A proline sits in an exposed loop of the ATP synthase epsilon chain, between a patch of β-strands and a helical region studded with charged side chains. The 94-residue minibinder followed here was modelled across all three features.

Target sequence: MSNTILVKIILPAQMILETEADMVNIPGSDGMFGVLPGHAKLTSGIDIGVITLVSRDFEQRYFVYGGVAQVTGEELNIITEFAVDLDKTNKVNVLDNITNLKSDLSDEEVGSVEANIIAGQIERYETLLKFI

Starting binder: SLEIVEELLEFVLKQKNPRSEYDLRLIMAYAIAQGQEEELKEVMEKHGIKEEDREKELELARDILEENIREREREERGDDDDDDDFFFFRFRRR

Here is the predicted structure of the unmutated complex.
């Protein structure tokens, strides 16, 4: 019997968060939903948006660029390609990163693999700006 | 684990929109990173995915994994001793 849910945010190559929360709000593909300890098993798509982890003392907010959420009772697994802790970022740093990425893109051959990767990064950071 | 990956794949395979195709490749990228590529091929074959389609989807999934790794490498060059490495990718410094 647990009063918390174990939340994992997973990028393909790296787990970036493993923490406990009292409740998690998730921007599901069919609408926002909350996960509490003991929640029934559920798998859902995740929209671009903000996951909010609620604890007795504070909230943590993570921007995610889509993905899939899996609830297995006491665990919540979130697999996404891009996630940022909103409490540890600011608009100036995001704008600086976009500027640097655009400079890097200008140095790449149009249509190359690296150019496409950098363009995707720019798109994700520009989308992130809408939530800061 | 492989059971979690299989359940996620089955969920995504039942969806019928372009977003689902990307989510499928994302889950596959995760499986490849966990060293489960052979098990992944078996699951796709079990679900009737033809060999040429399996190879195509694996290539796309490897592209996603490669992009994720390159983004991490960029972050490491810009943020060498940050205790926050599990929360987000670090912004580049110049």
């Amino acid at each position: 019997m647990s009063n918390t849910i174990l939340v994992k945010i997973i990028l393909p190559a790296q787990m970036i968060l493993e923490t406990e929360a009292d409740m998690v709000n998730i921007p599901g593909s069919d609408g926002m939903f909350g996960v509490l300890p003991g929640h029934a098993k559920l798998t859902s798509g995740i929209d671009i948006g903000v996951i909010t982890l609620v604890s007795r003392d504070f909230e943590q907010r993570y921007f995610v660029y889509g993905g899939v959420a899996q609830v297995t009772g006491e665990e919540l697994n979130i697999i996404t390609e891009f996630a940022v802790d909103l409490d540890k970022t600011n608009k100036v740093n995001v704008l600086d990163n976009i500027t640097n990425l655009k400079s890097d893109l200008s140095d790449e051959e149009v249509g190359s693999v690296e150019a496409n990767i950098i363009a995707g990064q720019i798109e994700r950071y520009e989308t992130l700006l809408k939530f800061i | 684990s492989l059971e979690i990956v299989e359940e996620l794949l089955e969920f995504v395979l039942k969806q019928k929109n372009p977003r689902s195709e990307y989510d499928l490749r994302l889950i596959m990228a995760y499986a490849i990173a966990q060293g489960q590529e052979e098990e992944l091929k078996e699951v796709m074959e079990k679900h009737g995915i033809k060999e040429e389609d399996r190879e195509k989807e694996l290539e796309l999934a490897r592209d996603i994994l490669e992009e994720n790794i390159r983004e991490r490498e960029r972050e490491e060059r810009g943020d060498d001793d940050d205790d926050d490495d599990f929360f987000f990718f670090r912004f580049r410094r110049r």

At the outset, binder helix 1 lay against the strands, helix 2 covered that proline, Pro12, and the neighbouring strand surface, and helix 4 reached from the loop to the target's helices. All structures and binding changes here were computed, not measured. Each round made replacements in the template, meaning the best design so far.

## Round 1: positions 67 and 84

The predicted effect of Glu67Lys + Asp84Glu on target engagement was negligible, and the template stayed. On helix 4, lysine rested against target Ile117 just as glutamate had, suggesting that this contact did not depend on charge. Position 84, on helix 5, had no lasting contact in either form.

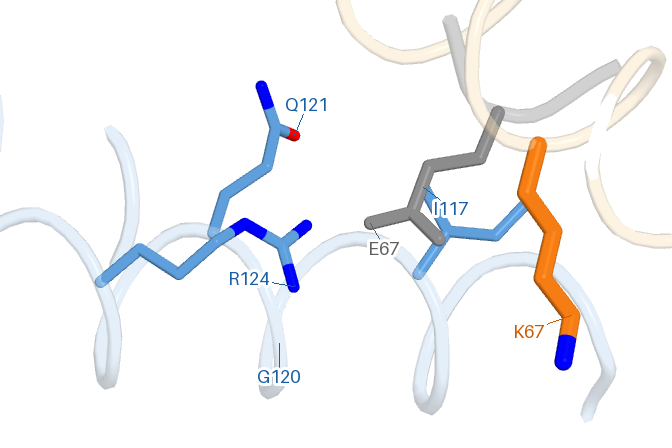
Glu67Lys, with the old side chain in gray, the new one in orange, and target Ile117, Gln121 and Arg124 in blue. These views use one predicted model apiece and draw its polar contacts as dashes; the text goes by what most predictions agree on, which may be fewer bonds.

## Round 2: positions 4 and 29

The Ile4Val + Ala29Phe variant was expected to bind far less tightly and was dropped. Ile4 had only grazed target Gln70 and Asn77, while Ala29 had sat against target Pro12. A phenyl ring may not fit there, but the variant gave no reliable bound structure to inspect.

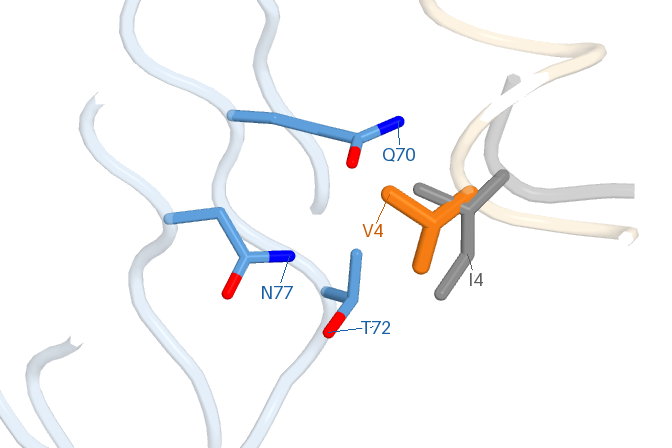
Ile4Val with target Gln70, Thr72 and Asn77.

## Round 3: positions 71 and 87

Following Glu71Asn + Phe87Tyr, the design was predicted to bind more strongly and became the template. Glu71 had touched target Gln121 and formed a salt bridge with Arg124. The shorter, neutral asparagine gave up that bridge and hydrogen-bonded to Gln121.

As the binder shifted, its Glu75 also bonded to Gln121, and its Arg72 to the backbone of target Ala13. Position 87 made no stable contact, so Asn71 seemed the likelier contributor.

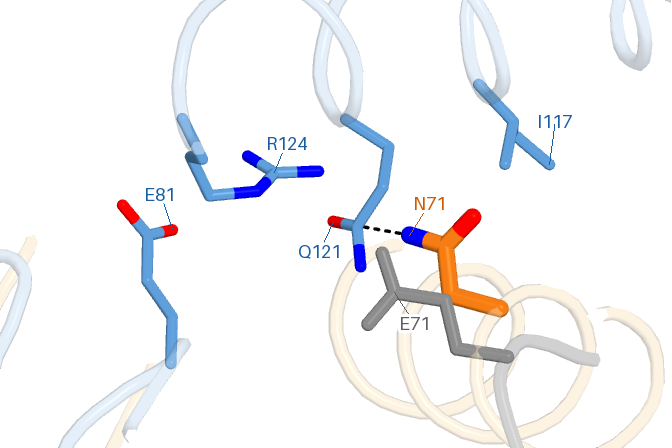
Glu71Asn with target Ile117, Gln121 and Arg124.

## Round 4: positions 4 and 70

For Ile4Arg + Arg70His, the computed verdict was unfavorable, and the template stood. Ile4 had leaned on target Gln70. Arg4 bonded to it through the binder backbone and paired with target Glu75, but came near the positive charge of target Lys8. His70 lost arginine's salt bridge to target Glu114 and its contact with Ile117. Either replacement could have been responsible.

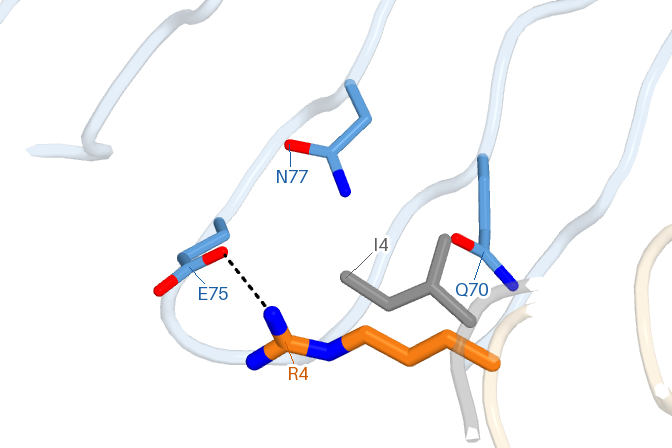
Ile4Arg with target Gln70, Glu75 and Asn77.

## Round 5: positions 8 and 19

Leu8Gln + Arg19Leu yielded a binder modelled as equivalent to the template, and was not kept. Gln8 withdrew from target Val68 and Gln70. Leu19 exchanged arginine's bonds to target Asp47 and the Ile46 backbone for packing against Thr43, Ser44 and Val68, which may have offset the losses.

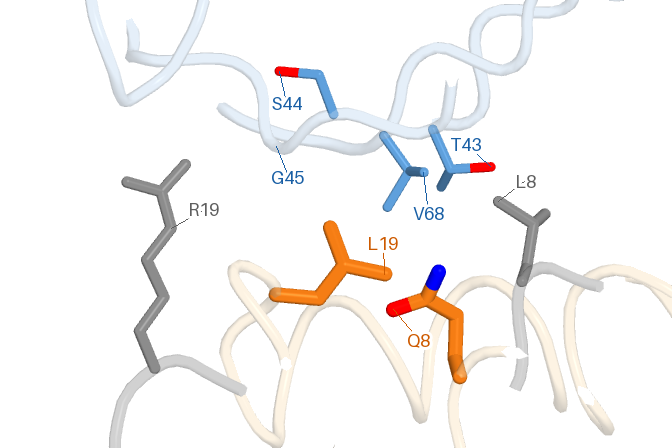
Arg19Leu + Leu8Gln with target Thr43, Ser44 and Val68, the old binder overlaid on the new pose.

## Round 6: positions 67 and 69

Glu67Leu + Ile69Tyr reduced predicted engagement and was set aside. Leu67 still met target Ile117 but could not keep the salt bridge Glu67 now made with Arg124. Tyr69 lost isoleucine's contact with target Ala13. The binder also moved, pulling its Leu65 and Asn68 off target Pro12, so poorer coverage of the loop may have contributed.

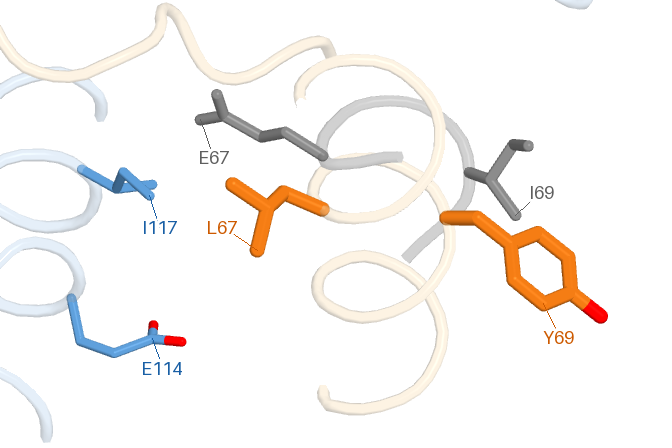
Glu67Leu + Ile69Tyr with target Glu114 and Ile117, the old binder overlaid on the new pose.

## Round 7: positions 26 and 75

The Leu26Glu + Glu75Asp variant was expected to bind much less tightly and was discarded. Leu26 had nestled among target Pro12, Ile79, Thr80 and Glu81. Glutamate kept only Glu81, bonding to its backbone while bringing two negative charges together. Because Asp75 preserved the hydrogen bonds to target Gln121 and Tyr125, the likelier cause was an acid in a largely nonpolar site.

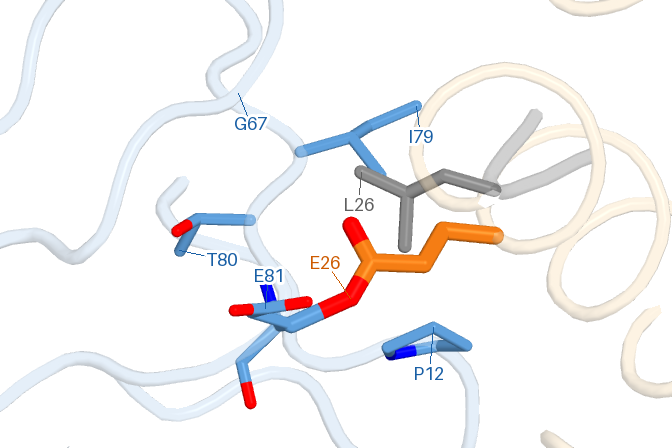
Leu26Glu with target Pro12, Ile79, Thr80 and Glu81.

## Round 8: positions 65 and 71

After Leu65Val + Asn71Gln, modelled binding was weaker, and the template was retained. Leucine had covered target Pro12 and Ala13, whereas the shorter valine only brushed Ala13. Gln71 lost the hydrogen bond to target Gln121 in a shifted pose. Both replacements conserved chemistry, which suggested that side-chain length mattered at one or both positions.

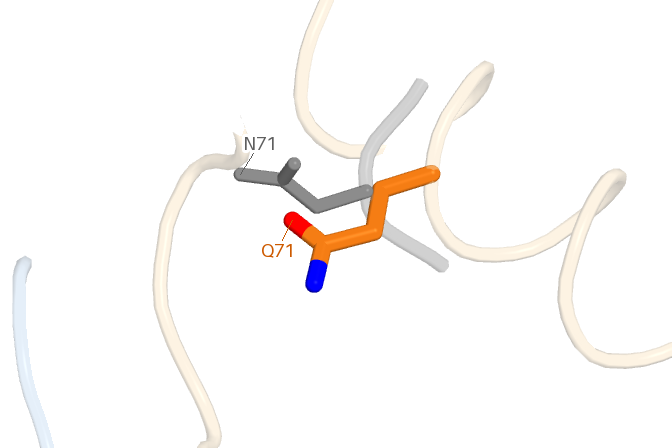
Asn71Gln, with the old binder overlaid on the new pose and no target residue near enough to draw.

## Round 9: positions 67 and 74

The predicted verdict on Glu67Asp + Arg74His was unfavorable, so neither was kept. Asp67 stayed against target Ile117 but lost the bridge to Arg124. His74 gave up both arginine's bridge to target Glu114 and its packing against Ile118, and the binder shifted. The shorter side chains probably lacked reach, and histidine is usually uncharged as well.

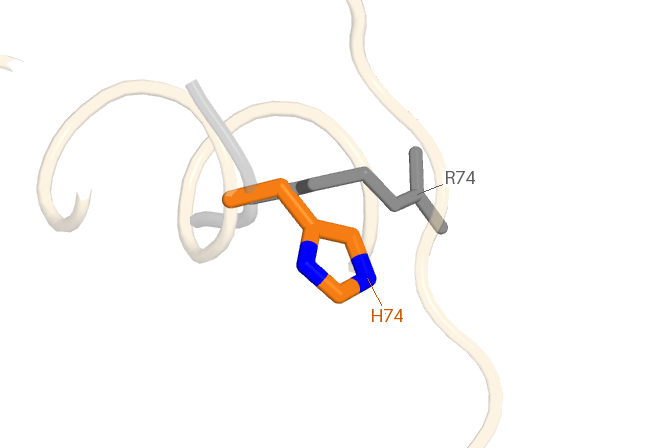
Arg74His, with the old binder overlaid on the new pose and no target residue within drawing range.

## Round 10: positions 22 and 26

Tyr22Thr + Leu26Met produced a looser binder in the prediction and was rejected. Met26 touched the same target residues as leucine, but Thr22 scarcely reached target Glu81, against which tyrosine had packed and hydrogen-bonded. That loss was the most visible explanation, although flexible methionine may also have fitted less well.

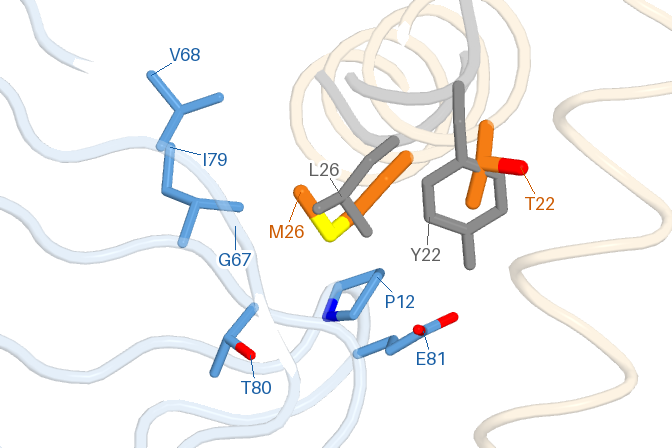
Leu26Met + Tyr22Thr with target Pro12, Ile79, Thr80 and Glu81.

## Round 11: positions 57 and 68

With Glu57His + Asn68His, computed engagement was comparable, leaving the template unchanged. His68 stayed on target Pro12 and traded asparagine's hydrogen bond to the Ala13 backbone for packing against Leu11 and Glu81, apparently an even exchange. Position 57 had no consistent partner before or after.

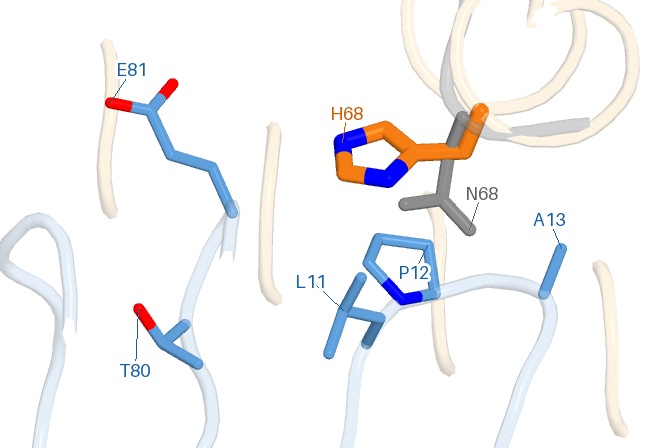
Asn68His with target Leu11, Pro12, Ala13 and Glu81.

## Round 12: positions 8 and 30

The Leu8Gln + Tyr30Phe variant was expected to bind about as well as the template and was not adopted. This time Gln8 kept leucine's contacts with target Val68 and Gln70 and added Ile79. Phe30 remained against target Ile10 and Ile79 and also reached Pro12, suggesting that the ring sufficed without its hydroxyl.

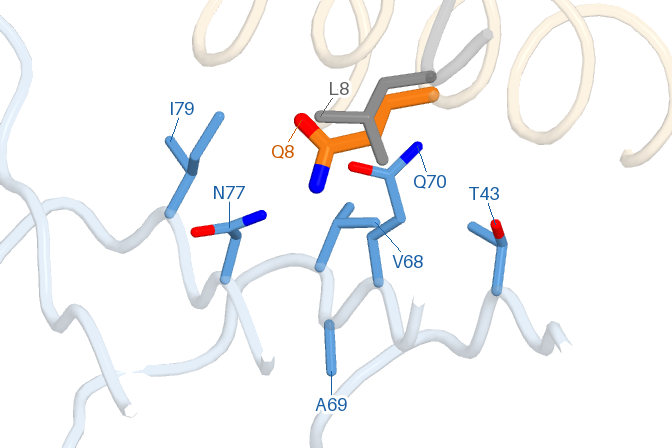
Leu8Gln with target Val68, Gln70 and Ile79.

## Round 13: positions 67 and 70

Following Glu67Gln + Arg70Phe, predicted binding was about as strong as before, and the template stayed. The two positions lost their salt bridges to target Arg124 and Glu114, respectively, but both still touched Ile117. Phe70 also lay against target Glu114 and Ile118, while binder Arg74 switched its bridge from Glu114 to Asp104. These new contacts plausibly compensated.

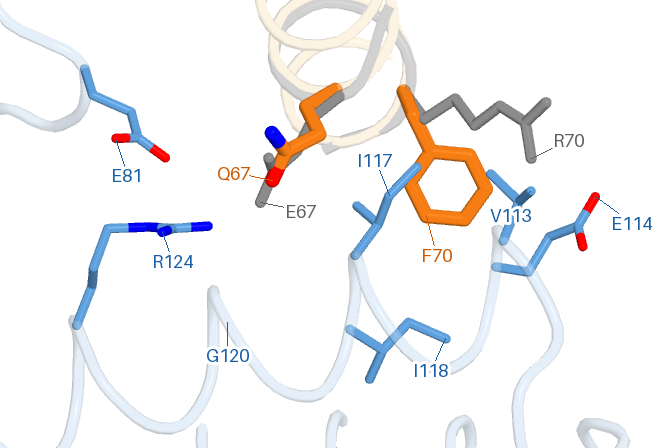
Arg70Phe + Glu67Gln with target Glu114, Ile117, Ile118 and Arg124.

## Round 14: positions 69 and 70

For Ile69Ser + Arg70Lys, the modelled verdict was neutral, and neither was carried forward. Lys70 kept the bridge to target Glu114 but left Ile117, and Ser69 lost contact with target Ala13. Binder Asn68 also let go of the proline loop. Gains elsewhere, including binder Ala33 against Ala13, may have balanced this.

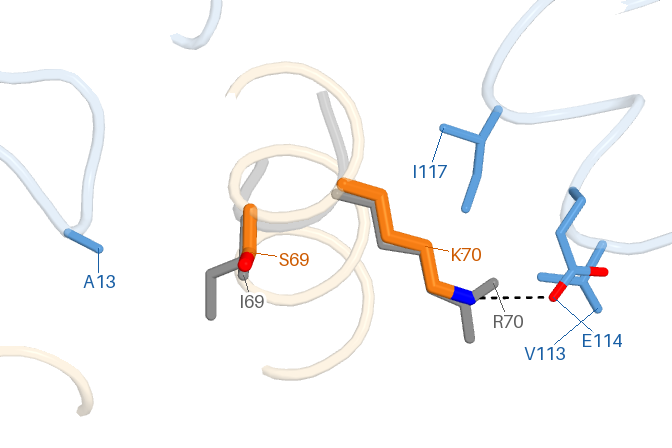
Arg70Lys + Ile69Ser with target Ala13, Glu114 and Ile117.

## Round 15: positions 4 and 23

Ile4Leu + Asp23Asn yielded a binder predicted to be tighter, which became the template. Leu4 rested on target Gln70 as isoleucine had. Asn23 kept aspartate's contact with target Val68 and added a hydrogen bond to the Gly67 backbone. An amide can donate a hydrogen bond where a carboxylate cannot, which could explain the gain. However, neither replacement was tested alone, and the pose shifted too, letting binder Asn68 bond to the backbone of target Glu81.

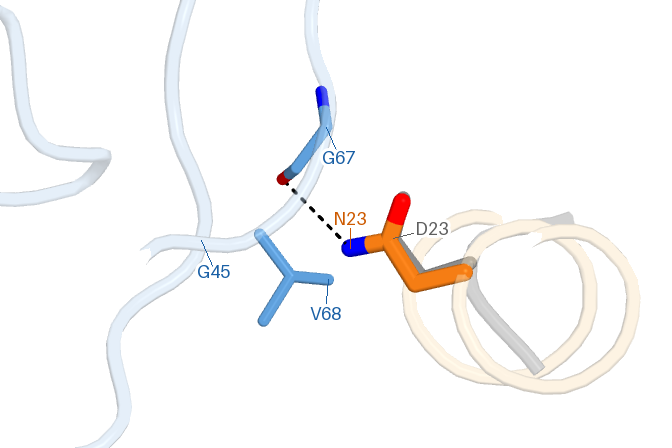
Asp23Asn with target Gly45, Gly67 and Val68.

## Round 16: positions 85 and 87

Asp85Phe + Tyr87Glu lowered computed engagement and was dropped. Neither helix 5 position held on to the target before or after. The binder moved, its Glu7 losing target Thr43 and its Arg19 losing the bridge to target Asp47, but the local contacts did not explain why.

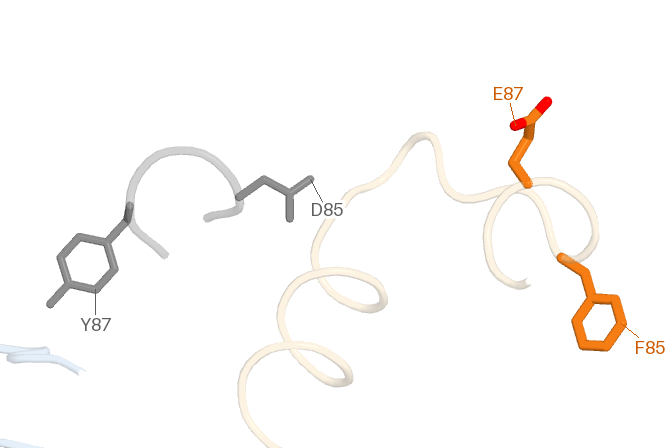
Tyr87Glu + Asp85Phe, with the old binder overlaid on the new pose and no target residue close enough to show.

## Round 17: positions 71 and 85

The Asn71Glu + Asp85Phe variant was expected to bind far less tightly and was discarded. Glu71 touched target Ile117 and Gln121 and regained its bridge to Arg124, but lost the Gln121 hydrogen bond. Binder Glu67 meanwhile lost its own bridge to Arg124. This echoed round 3 in pointing to asparagine at 71, although Phe85, despite having no stable contact, appeared in round 16 too and may have shared the blame.

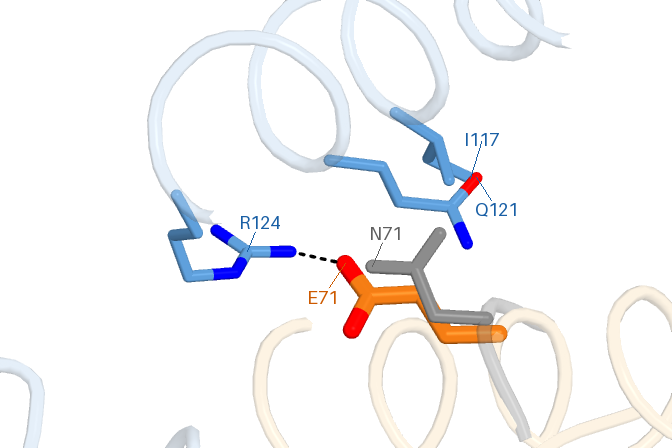
Asn71Glu with target Ile117, Gln121 and Arg124.

## Round 18: positions 75 and 91

After Glu75Met + Phe91Val, modelled binding was essentially unchanged, and the template stood. Met75 lost the hydrogen bonds to target Gln121 and Tyr125, only skimming Asn97 and Tyr125. Position 91 had no regular partner in either form. Those bonds may have been dispensable, or offset by a new bridge from binder Arg74 to target Asp104.

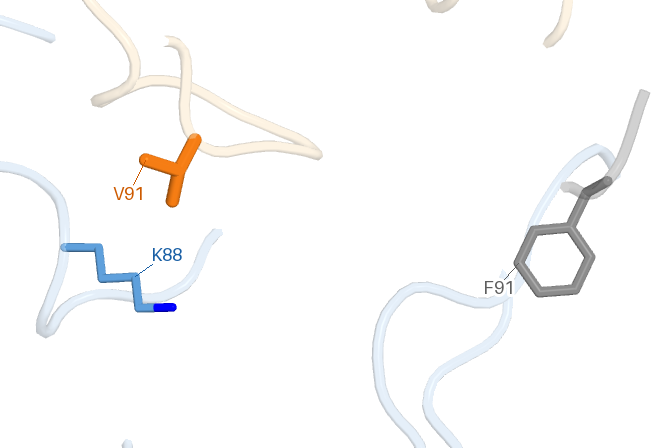
Phe91Val with target Lys88, the old binder overlaid on the new pose.

## What the predictions favor

The best design came from round 15 and carried Ile4Leu + Asp23Asn + Glu71Asn + Phe87Tyr. It was predicted to bind far better than the start, with a confidently modelled interface.

Final binder: SLELVEELLEFVLKQKNPRSEYNLRLIMAYAIAQGQEEELKEVMEKHGIKEEDREKELELARDILEENIRNREREERGDDDDDDDFYFFRFRRR

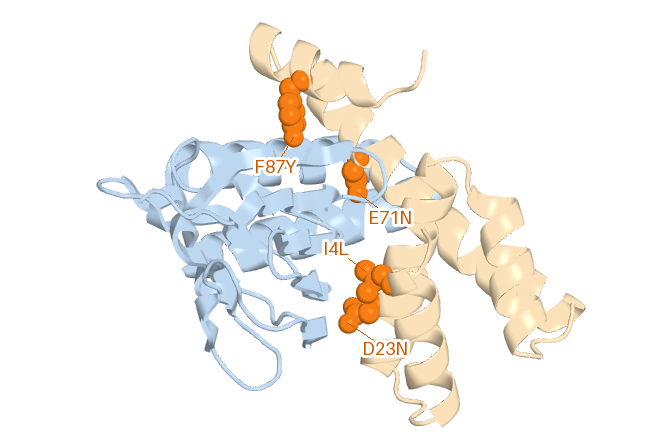
The final complex, with the target in pale blue, the binder in pale orange, and side chains that differ from the start as orange spheres.

Because replacements came in pairs, preferences at single positions remain inferences. Around target Pro12, the predictions favor a snug nonpolar surface: leucines at binder positions 26 and 65, a small alanine at 29 and an aromatic ring at 30, with Tyr22 reaching target Glu81.

On either side, they favor short neutral amides, with Asn23 bonding to the backbone of target Gly67 and Asn71 to target Gln121. Along the target's helices, they favor a long, positive side chain at binder position 74 that can reach target Glu114 or Asp104. Position 70 appears freer, accepting arginine, lysine or phenylalanine, and binder positions 8, 68 and 75 also tolerate some change.

The predictions argue most strongly against an acid at binder position 26 or 71 and against bulk at 29. They also discourage shortening the side chains at 22, 65 and 74, or lengthening the amide at 71.